# A helical minibinder against ribosomal protein uL10

A histidine, polar and able to form hydrogen bonds, stood out among the leucines and phenylalanines of a helical surface on the target, the bacterial large ribosomal subunit protein uL10.

Target sequence: MAISKDQKVSVVQDIKDKISRANLFLLTDYRGLKVQEIEMLKKDLKSSGAEYKIVKNTLLKRAVADEISADAHFQNLEGPTAVLFCLSDEVLPLKSLFKFKKNLELPKIKFGFSKGACLDENQVQTLAYLPDRKTLVYQVVTGIGSPLFRLHTALTANLQKFANQLSQIKTQKQNLN

Starting binder: GIQEQIRELQRIKAGLEDLIIYMENLIEEISRDGDDPINELMMHILRSMIKLANSTISIVEKLIAMLRSL

Backbone model:
């Protein structure tokens, strides 16, 4: 089941796109779930506006922003991972996930990220059980985070392109002299 | 041209500085409301956004410096 270098690049880009669009992404350990249970979970989460996908840790590490990859939780990431991408609303998919967990106590939550903030299992549970009034406050608070994260990413990419172009010009001048 | 791009980046920086002040004020208001897990979660996220905004300002400053070197 080897995938080519080109397929790995495509997978990493797909994960990058989902991370940039997601209000929250959550890393879980799916071991102990039967295939039927994983498929049921995928369907439940998709109906709530989320996507649940098994991802190799090495490809996931390549897809995340530098601030996230430097996080100690991410550095110590072990074992098989399935990622919950909350693409529109993060509260409804989390409610669905915890409803599923109530009966099976699986999948196990590793940690998550919302707008660059690392969330442990207790913080994810707090988010999943927000009262309706607090949900509105949370949505206002986090409404700034998505455009801020996208701006940071775009400016970082432009900075790297510019630095690369300056390095190429400097090398060319040295060769001409 | 380049001077217009520098002015636009300077406006982005100023907006981010204002946003940091706004988020610091929100943290202060939430901390006065009390210590509960929901308030702790919101302050945690706001502090992470402030770090991200500061990192973004640093990138903007580097871009301005590079444009001025042209």
């Amino acid at each position: 089941m080897a995938i080519s270098k080109d397929q790995k690049v495509s997978v990493v880009q797909d994960i990058k796109d989902k991370i940039s669009r997601a209000n929250l992404f959550l890393l879980t350990d799916y071991r102990g779930l039967k295939v039927q249970e994983i498929e049921m979970l995928k369907k439940d989460l998709k109906s709530s506006g989320a996507e649940y996908k098994i991802v190799k840790n090495t490809l996931l590490k390549r897809a995340v922003a530098d601030e996230i990859s430097a996080d100690a939780h991410f550095q110590n990431l072990e074992g098989p991972t399935a990622v919950l991408f909350c693409l529109s609303d993060e509260v409804l998919p989390l409610k669905s996930l915890f409803k599923f967990k109530k009966n099976l106590e699986l999948p196990k939550i590793k940690f998550g990220f919302s707008k660059g903030a690392c969330l442990d299992e207790n913080q994810v549970q707090t988010l999943a059980y927000l009262p309706d009034r607090k949900t509105l406050v949370y949505q206002v608070v986090t409404g700034i985070g998505s455009p801020l994260f996208r701006l940071h990413t775009a400016l970082t990419a432009n900075l790297q392109k510019f630095a690369n172009q300056l390095s190429q010009i400097k090398t060319q001048k040295q060769n001409l002299n | 041209g380049i001077q217009e791009q520098i002015r636009e980046l300077q406006r982005i920086k100023a907006g981010l500085e204002d946003l940091i002040i706004y988020m610091e004020n929100l943290i202060e208001e939430i901390s006065r409301d009390g210590d509960d897990p929901i308030n702790e979660l919101m302050m945690h996220i706001l502090r992470s956004m402030i770090k991200l905004a500061n990192s973004t300002i640093s990138i903007v400053e580097k871009l301005i410096a590079m444009l001025r070197s042209l």

The 70-residue binder laid its second helix along this surface, with its T56 hydrogen-bonded to that histidine, H152, while its first helix touched target I144. All structures were computed, and each outcome reflects how a structure prediction model rated a mutant's interface, with nothing measured.

## Along the target's leucine-rich helix

The first swap, M66I, replaced a methionine near the end of the binder's second helix that lay against target L159, F162 and A163. Predicted binding was reduced, and the starting design remained the parent sequence. The model could not place the mutant reliably, so no contacts explained the loss.

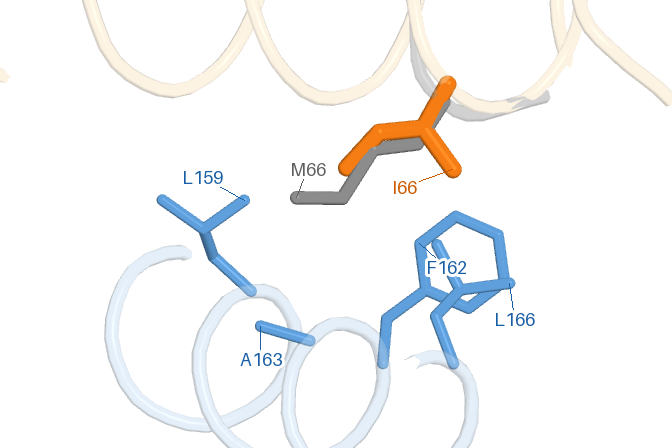
M66I overlaid on the parent's pose near target L159, F162, A163 and L166, with the old side chain gray, the new one orange and target residues blue. Each close-up shows one of several predicted models, with close polar atoms joined by dashes; the discussion ignores those that don't recur across predictions.

V60M lengthened a second-helix valine that only grazed target L155. This mutant ranked lower and had no dependable pose. Methionine may have been too long for the space around the valine.

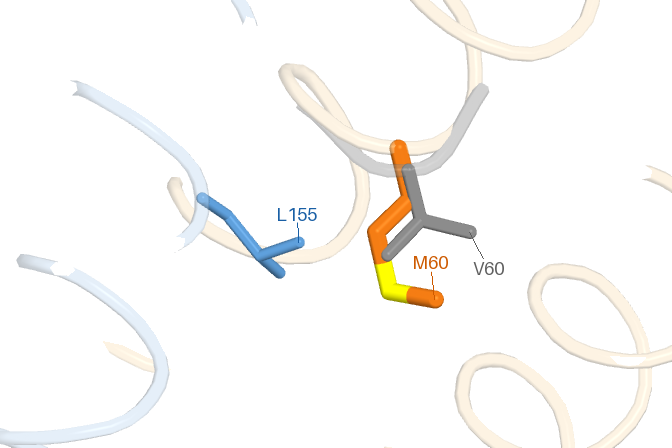
V60M beside target L155.

H44R/S55G/I59M altered the same helix. Binder H44 had hydrogen-bonded to the backbone of target C118, S55 had brushed target E67 and H152, and I59 had rested on target L155, T156 and L159. By the model, the mutant was less likely to bind. Its placement was uncertain. Glycine could have loosened the helix, or the hydrogen bond could have been lost, but no single swap could be blamed.

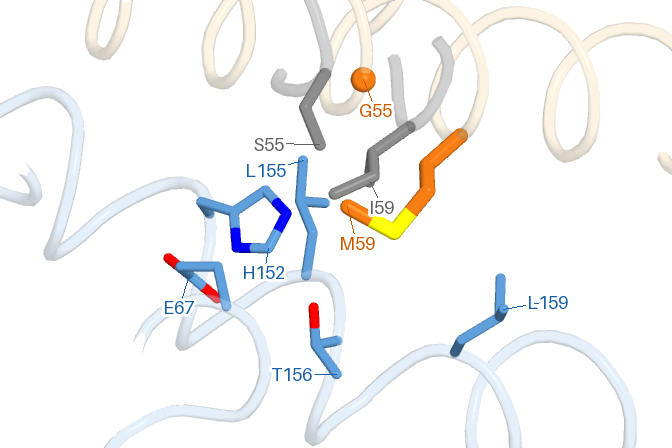
I59M and S55G with target E67, H152, L155, T156 and L159.

L70F put an aromatic ring on the binder's terminal residue, where leucine had touched target F162. Predicted binding was essentially unchanged, and the swap was not kept. Phenylalanine reached target L166 as well as F162, but extra contact at a presumably mobile chain end seemed to be worth little.

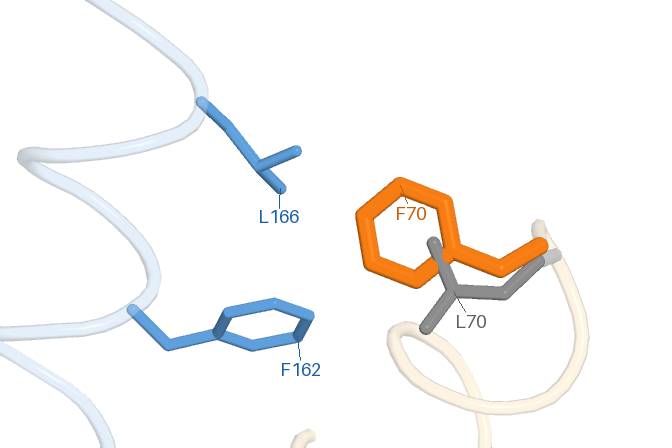
L70F beside target F162 and L166.

Y22V/A53Q/T56H involved both binder helices. Y22, on the first, had leaned on target I144. On the second, A53 had met target L148, while T56 had touched target L151 and bonded to H152. Predicted binding was weaker, and no trustworthy arrangement emerged. Larger side chains at 53 and 56 may have crowded the target helix, though the lost tyrosine could also have mattered.

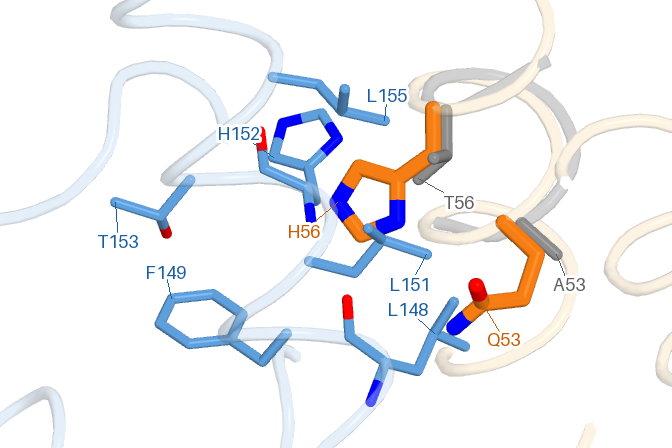
T56H and A53Q overlaid on the parent's pose near target L148, L151 and H152.

## The early and middle turns of the second helix

E40Q removed the charge from a binder glutamate that had no lasting contact with the target. The mutant ranked higher and became the parent sequence. Glutamine made no lasting contact either, so the contacts did not explain the gain.

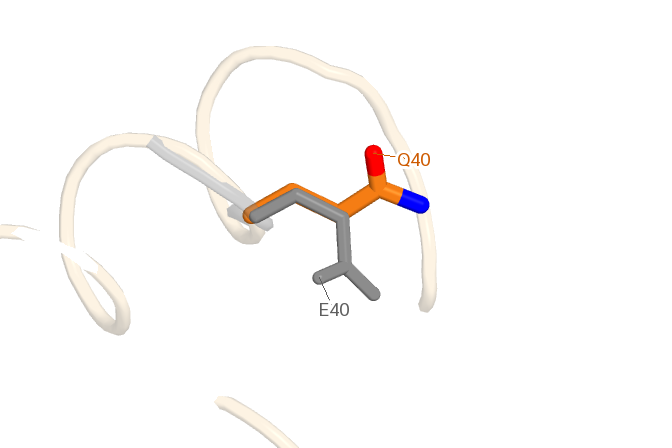
E40Q, with no target residue near enough to draw.

L9K/L46I/M49Q came next. Binder L9, on the first helix, had skimmed target L155. On the second, L46 had rested on target V141, and M49 had lain among target K115, T142, I144 and G145. Predicted binding was greatly improved, and all three swaps joined E40Q in the parent sequence.

K9 had no steady partner on the target, and I46 still met V141. Q49 stayed against G145 and formed hydrogen bonds to the backbone of K115 and T142. Nearby, binder I45 exchanged target K115 for L119. Glutamine, similar in reach to methionine, plausibly satisfied backbone groups that methionine could only cover, although this mutant did not separate the three swaps.

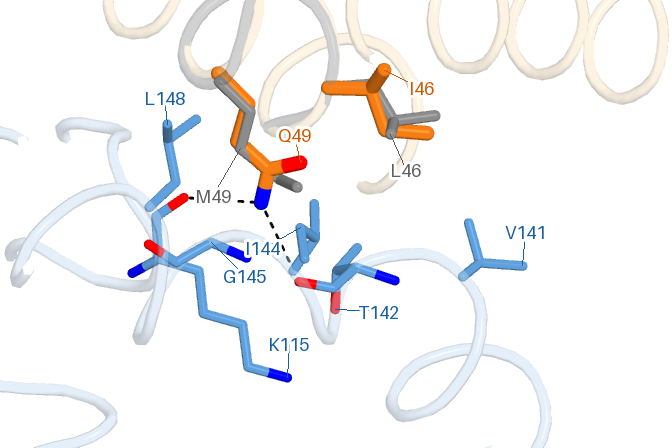
M49Q and L46I with target K115, V141, T142, I144 and G145.

## Around target F162 and G145

L63M changed a second-helix leucine that touched target L159. Predicted binding was reduced, so leucine stayed. Methionine spread across target L155, L159 and F162, but binder K62 lost L159, and binder L70 moved from F162 to target L166 and K170. The wider reach may have come at the cost of its neighbours' fit.

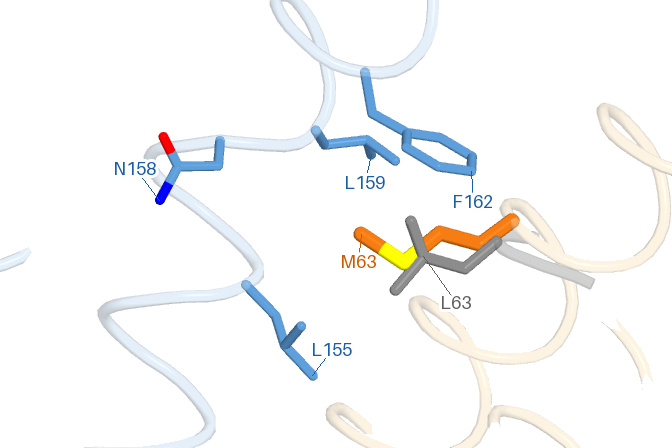
L63M among target L155, N158, L159 and F162.

Q49W substituted tryptophan for the binder glutamine that bonded to the backbone of target K115 and T142. The mutant ranked far lower. Tryptophan lay against target V141, T142, I144 and G145 but made neither hydrogen bond, and binder L19 and I45 lost their contacts with target I144 and T142, respectively. Bulk apparently could not replace well-placed polar bonds.

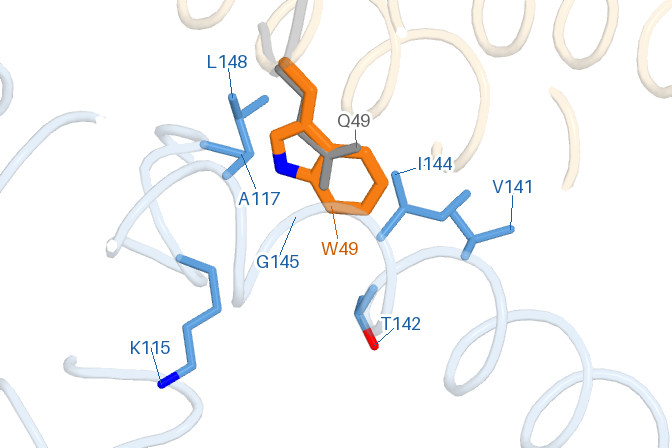
Q49W with target K115, V141, T142, I144 and G145.

In L19E/A53P/M66I, the binder's first-helix leucine had touched target I144, the alanine L148, and the methionine L159, F162, A163 and L166. The model judged this mutant much less likely to bind and found no convincing pose. Proline probably disrupted the second helix, and glutamate brought charge to a nonpolar contact. Since M66I alone had also hurt an earlier parent, the blame could not be apportioned.

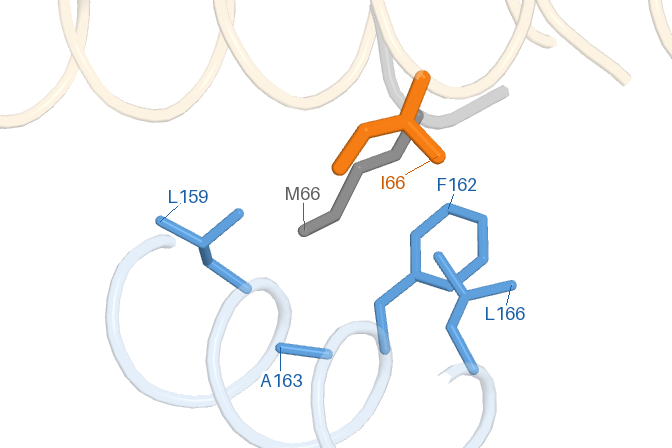
M66I overlaid on the parent's pose near target L159, F162, A163 and L166.

Q49I placed a branched hydrocarbon where the binder's amide had linked target K115 and T142. Predicted binding was much weaker. Isoleucine kept only the contact with target G145, while binder I45 lost target L119 and binder A53 lost target L148. A compact nonpolar residue had now fared badly too, which pointed to the missing hydrogen bonds more than to size.

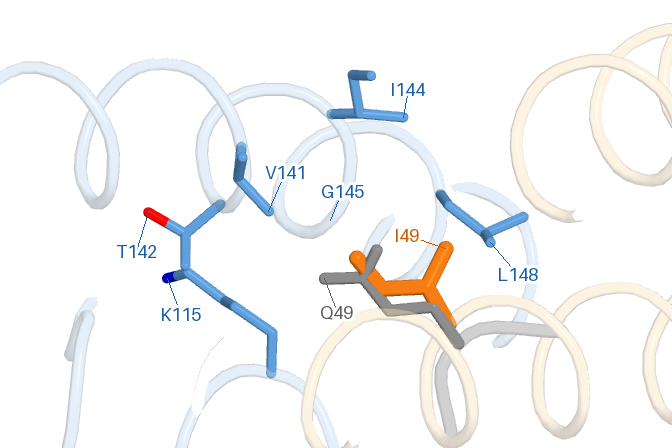
Q49I near target K115, T142 and G145.

Q49E kept the shape of that same backbone-bonded glutamine but turned its amide into a carboxylate. This mutant ranked far below the parent sequence. Glutamate touched target I144 and G145 and bonded to the backbone of G145, giving up the bonds to K115 and T142. An amide can donate hydrogen bonds, whereas a charged carboxylate only accepts them, so the site probably favored a neutral donor.

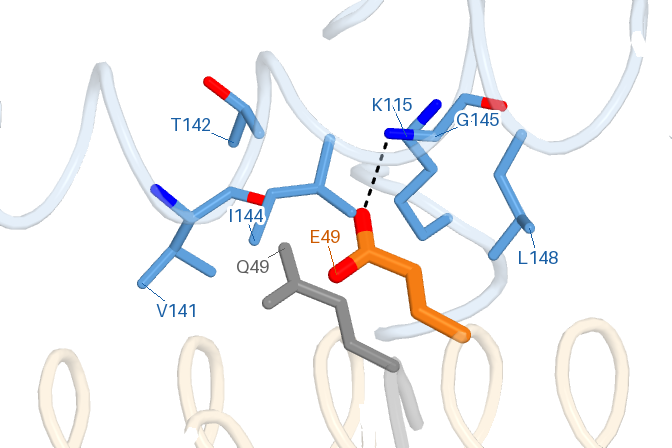
Q49E near target K115, T142, I144 and G145.

## The nonpolar face of the second helix

I45V/L52F/A53Q altered the middle of the binding face. Binder I45 had nestled among target A117, L119, Y138 and T142, L52 had met target L148, F149 and H152, and A53 had touched L148. Predicted binding was sharply reduced. Valine no longer reached L119. Phenylalanine kept F149 but traded L148 and H152 for target E67, while glutamine stayed on L148. The changed sizes may together have unseated the helix, despite a new hydrogen bond from binder S55 to E67.

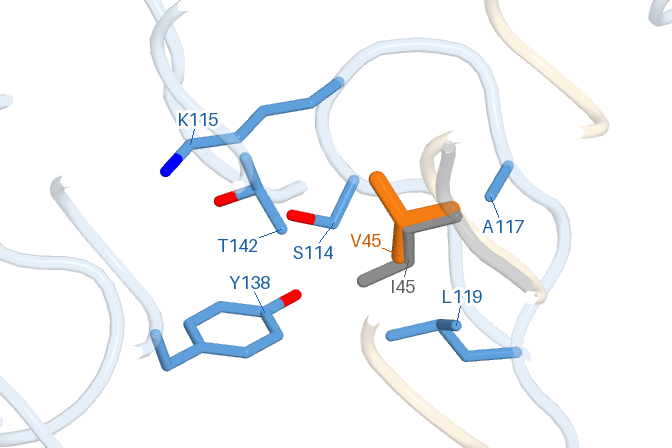
I45V among target A117, L119, Y138 and T142.

M42L/L52Y/I59M spanned the same face. Binder M42 had lain on target Y138 and V141, L52 on target L148, F149 and H152, and I59 on target H152, L155, T156 and L159. By the model, binding became far less likely. Leucine exchanged V141 for target V137, tyrosine added target G116, and methionine lost L159. Binder Q49 also lost its bond to target K115, and binder I45 slipped off target L119 and T142. This central disturbance may have outweighed a new salt bridge between binder D33 and target K134, but it could not be traced to one swap.

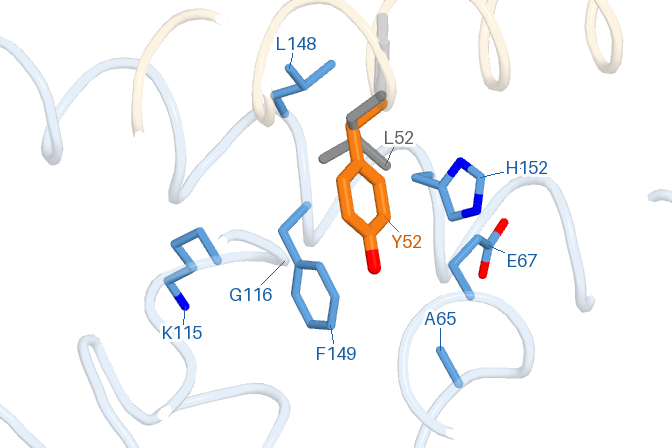
L52Y near target K115, G116, L148, F149 and H152.

M66V shortened the binder methionine that covered target L159, F162, A163 and L166. The mutant ranked about level with the parent sequence, which was retained. Valine touched only F162, a target residue that binder L63 gained and binder L70 lost. Methionine's broad contact thus seemed dispensable in this parent, and neither shortening nor branching alone explained the earlier result with isoleucine.

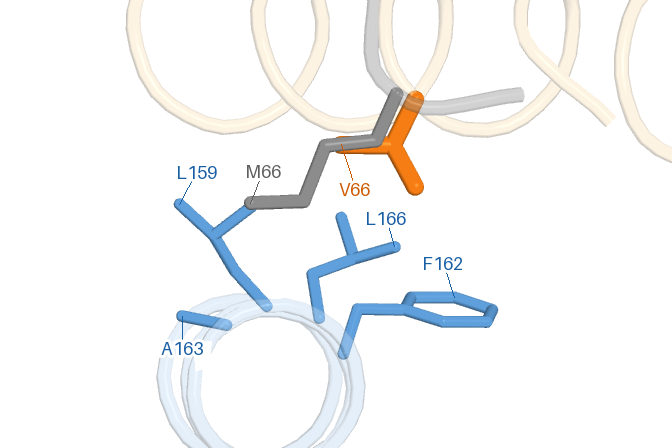
M66V beside target L159, F162, A163 and L166.

## The interface as a whole

The best design was L9K/E40Q/L46I/M49Q, which ranked far higher than the start and had a confidently predicted interface.

Final binder: GIQEQIREKQRIKAGLEDLIIYMENLIEEISRDGDDPINQLMMHIIRSQIKLANSTISIVEKLIAMLRSL

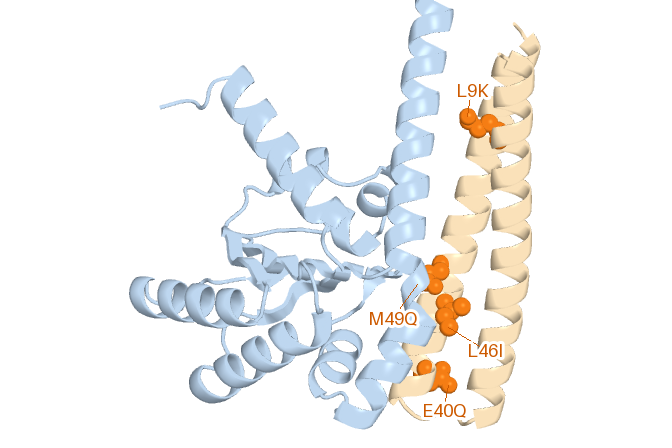
The final complex, with the target pale blue, the binder pale orange and side chains that differ from the start as orange spheres.

The predictions favored a long, largely nonpolar helical face with a neutral amide at binder position 49, bonded to the backbone of target K115 and T142. This was the best-supported preference, since aromatic, aliphatic and acidic replacements each greatly weakened predicted binding. Binder H44 and T56 supplied further hydrogen bonds, to target C118 and H152.

Around these, the favored binder kept methionine at 42, isoleucine at 45 and 59, leucine at 19 and 52, and a small alanine at 53, although these were changed only in combinations. Single swaps favored glutamine over glutamate at 40, and valine at 60 and leucine at 63 over methionine. The binder's end near target F162 tolerated valine at 66 and phenylalanine at 70, though isoleucine at 66 ranked lower. The predictions argued against bulkier residues at 52, 53 and 56, against glycine or proline within the binding helix, and above all against trading the hydrogen bonds of Q49 for nonpolar contact.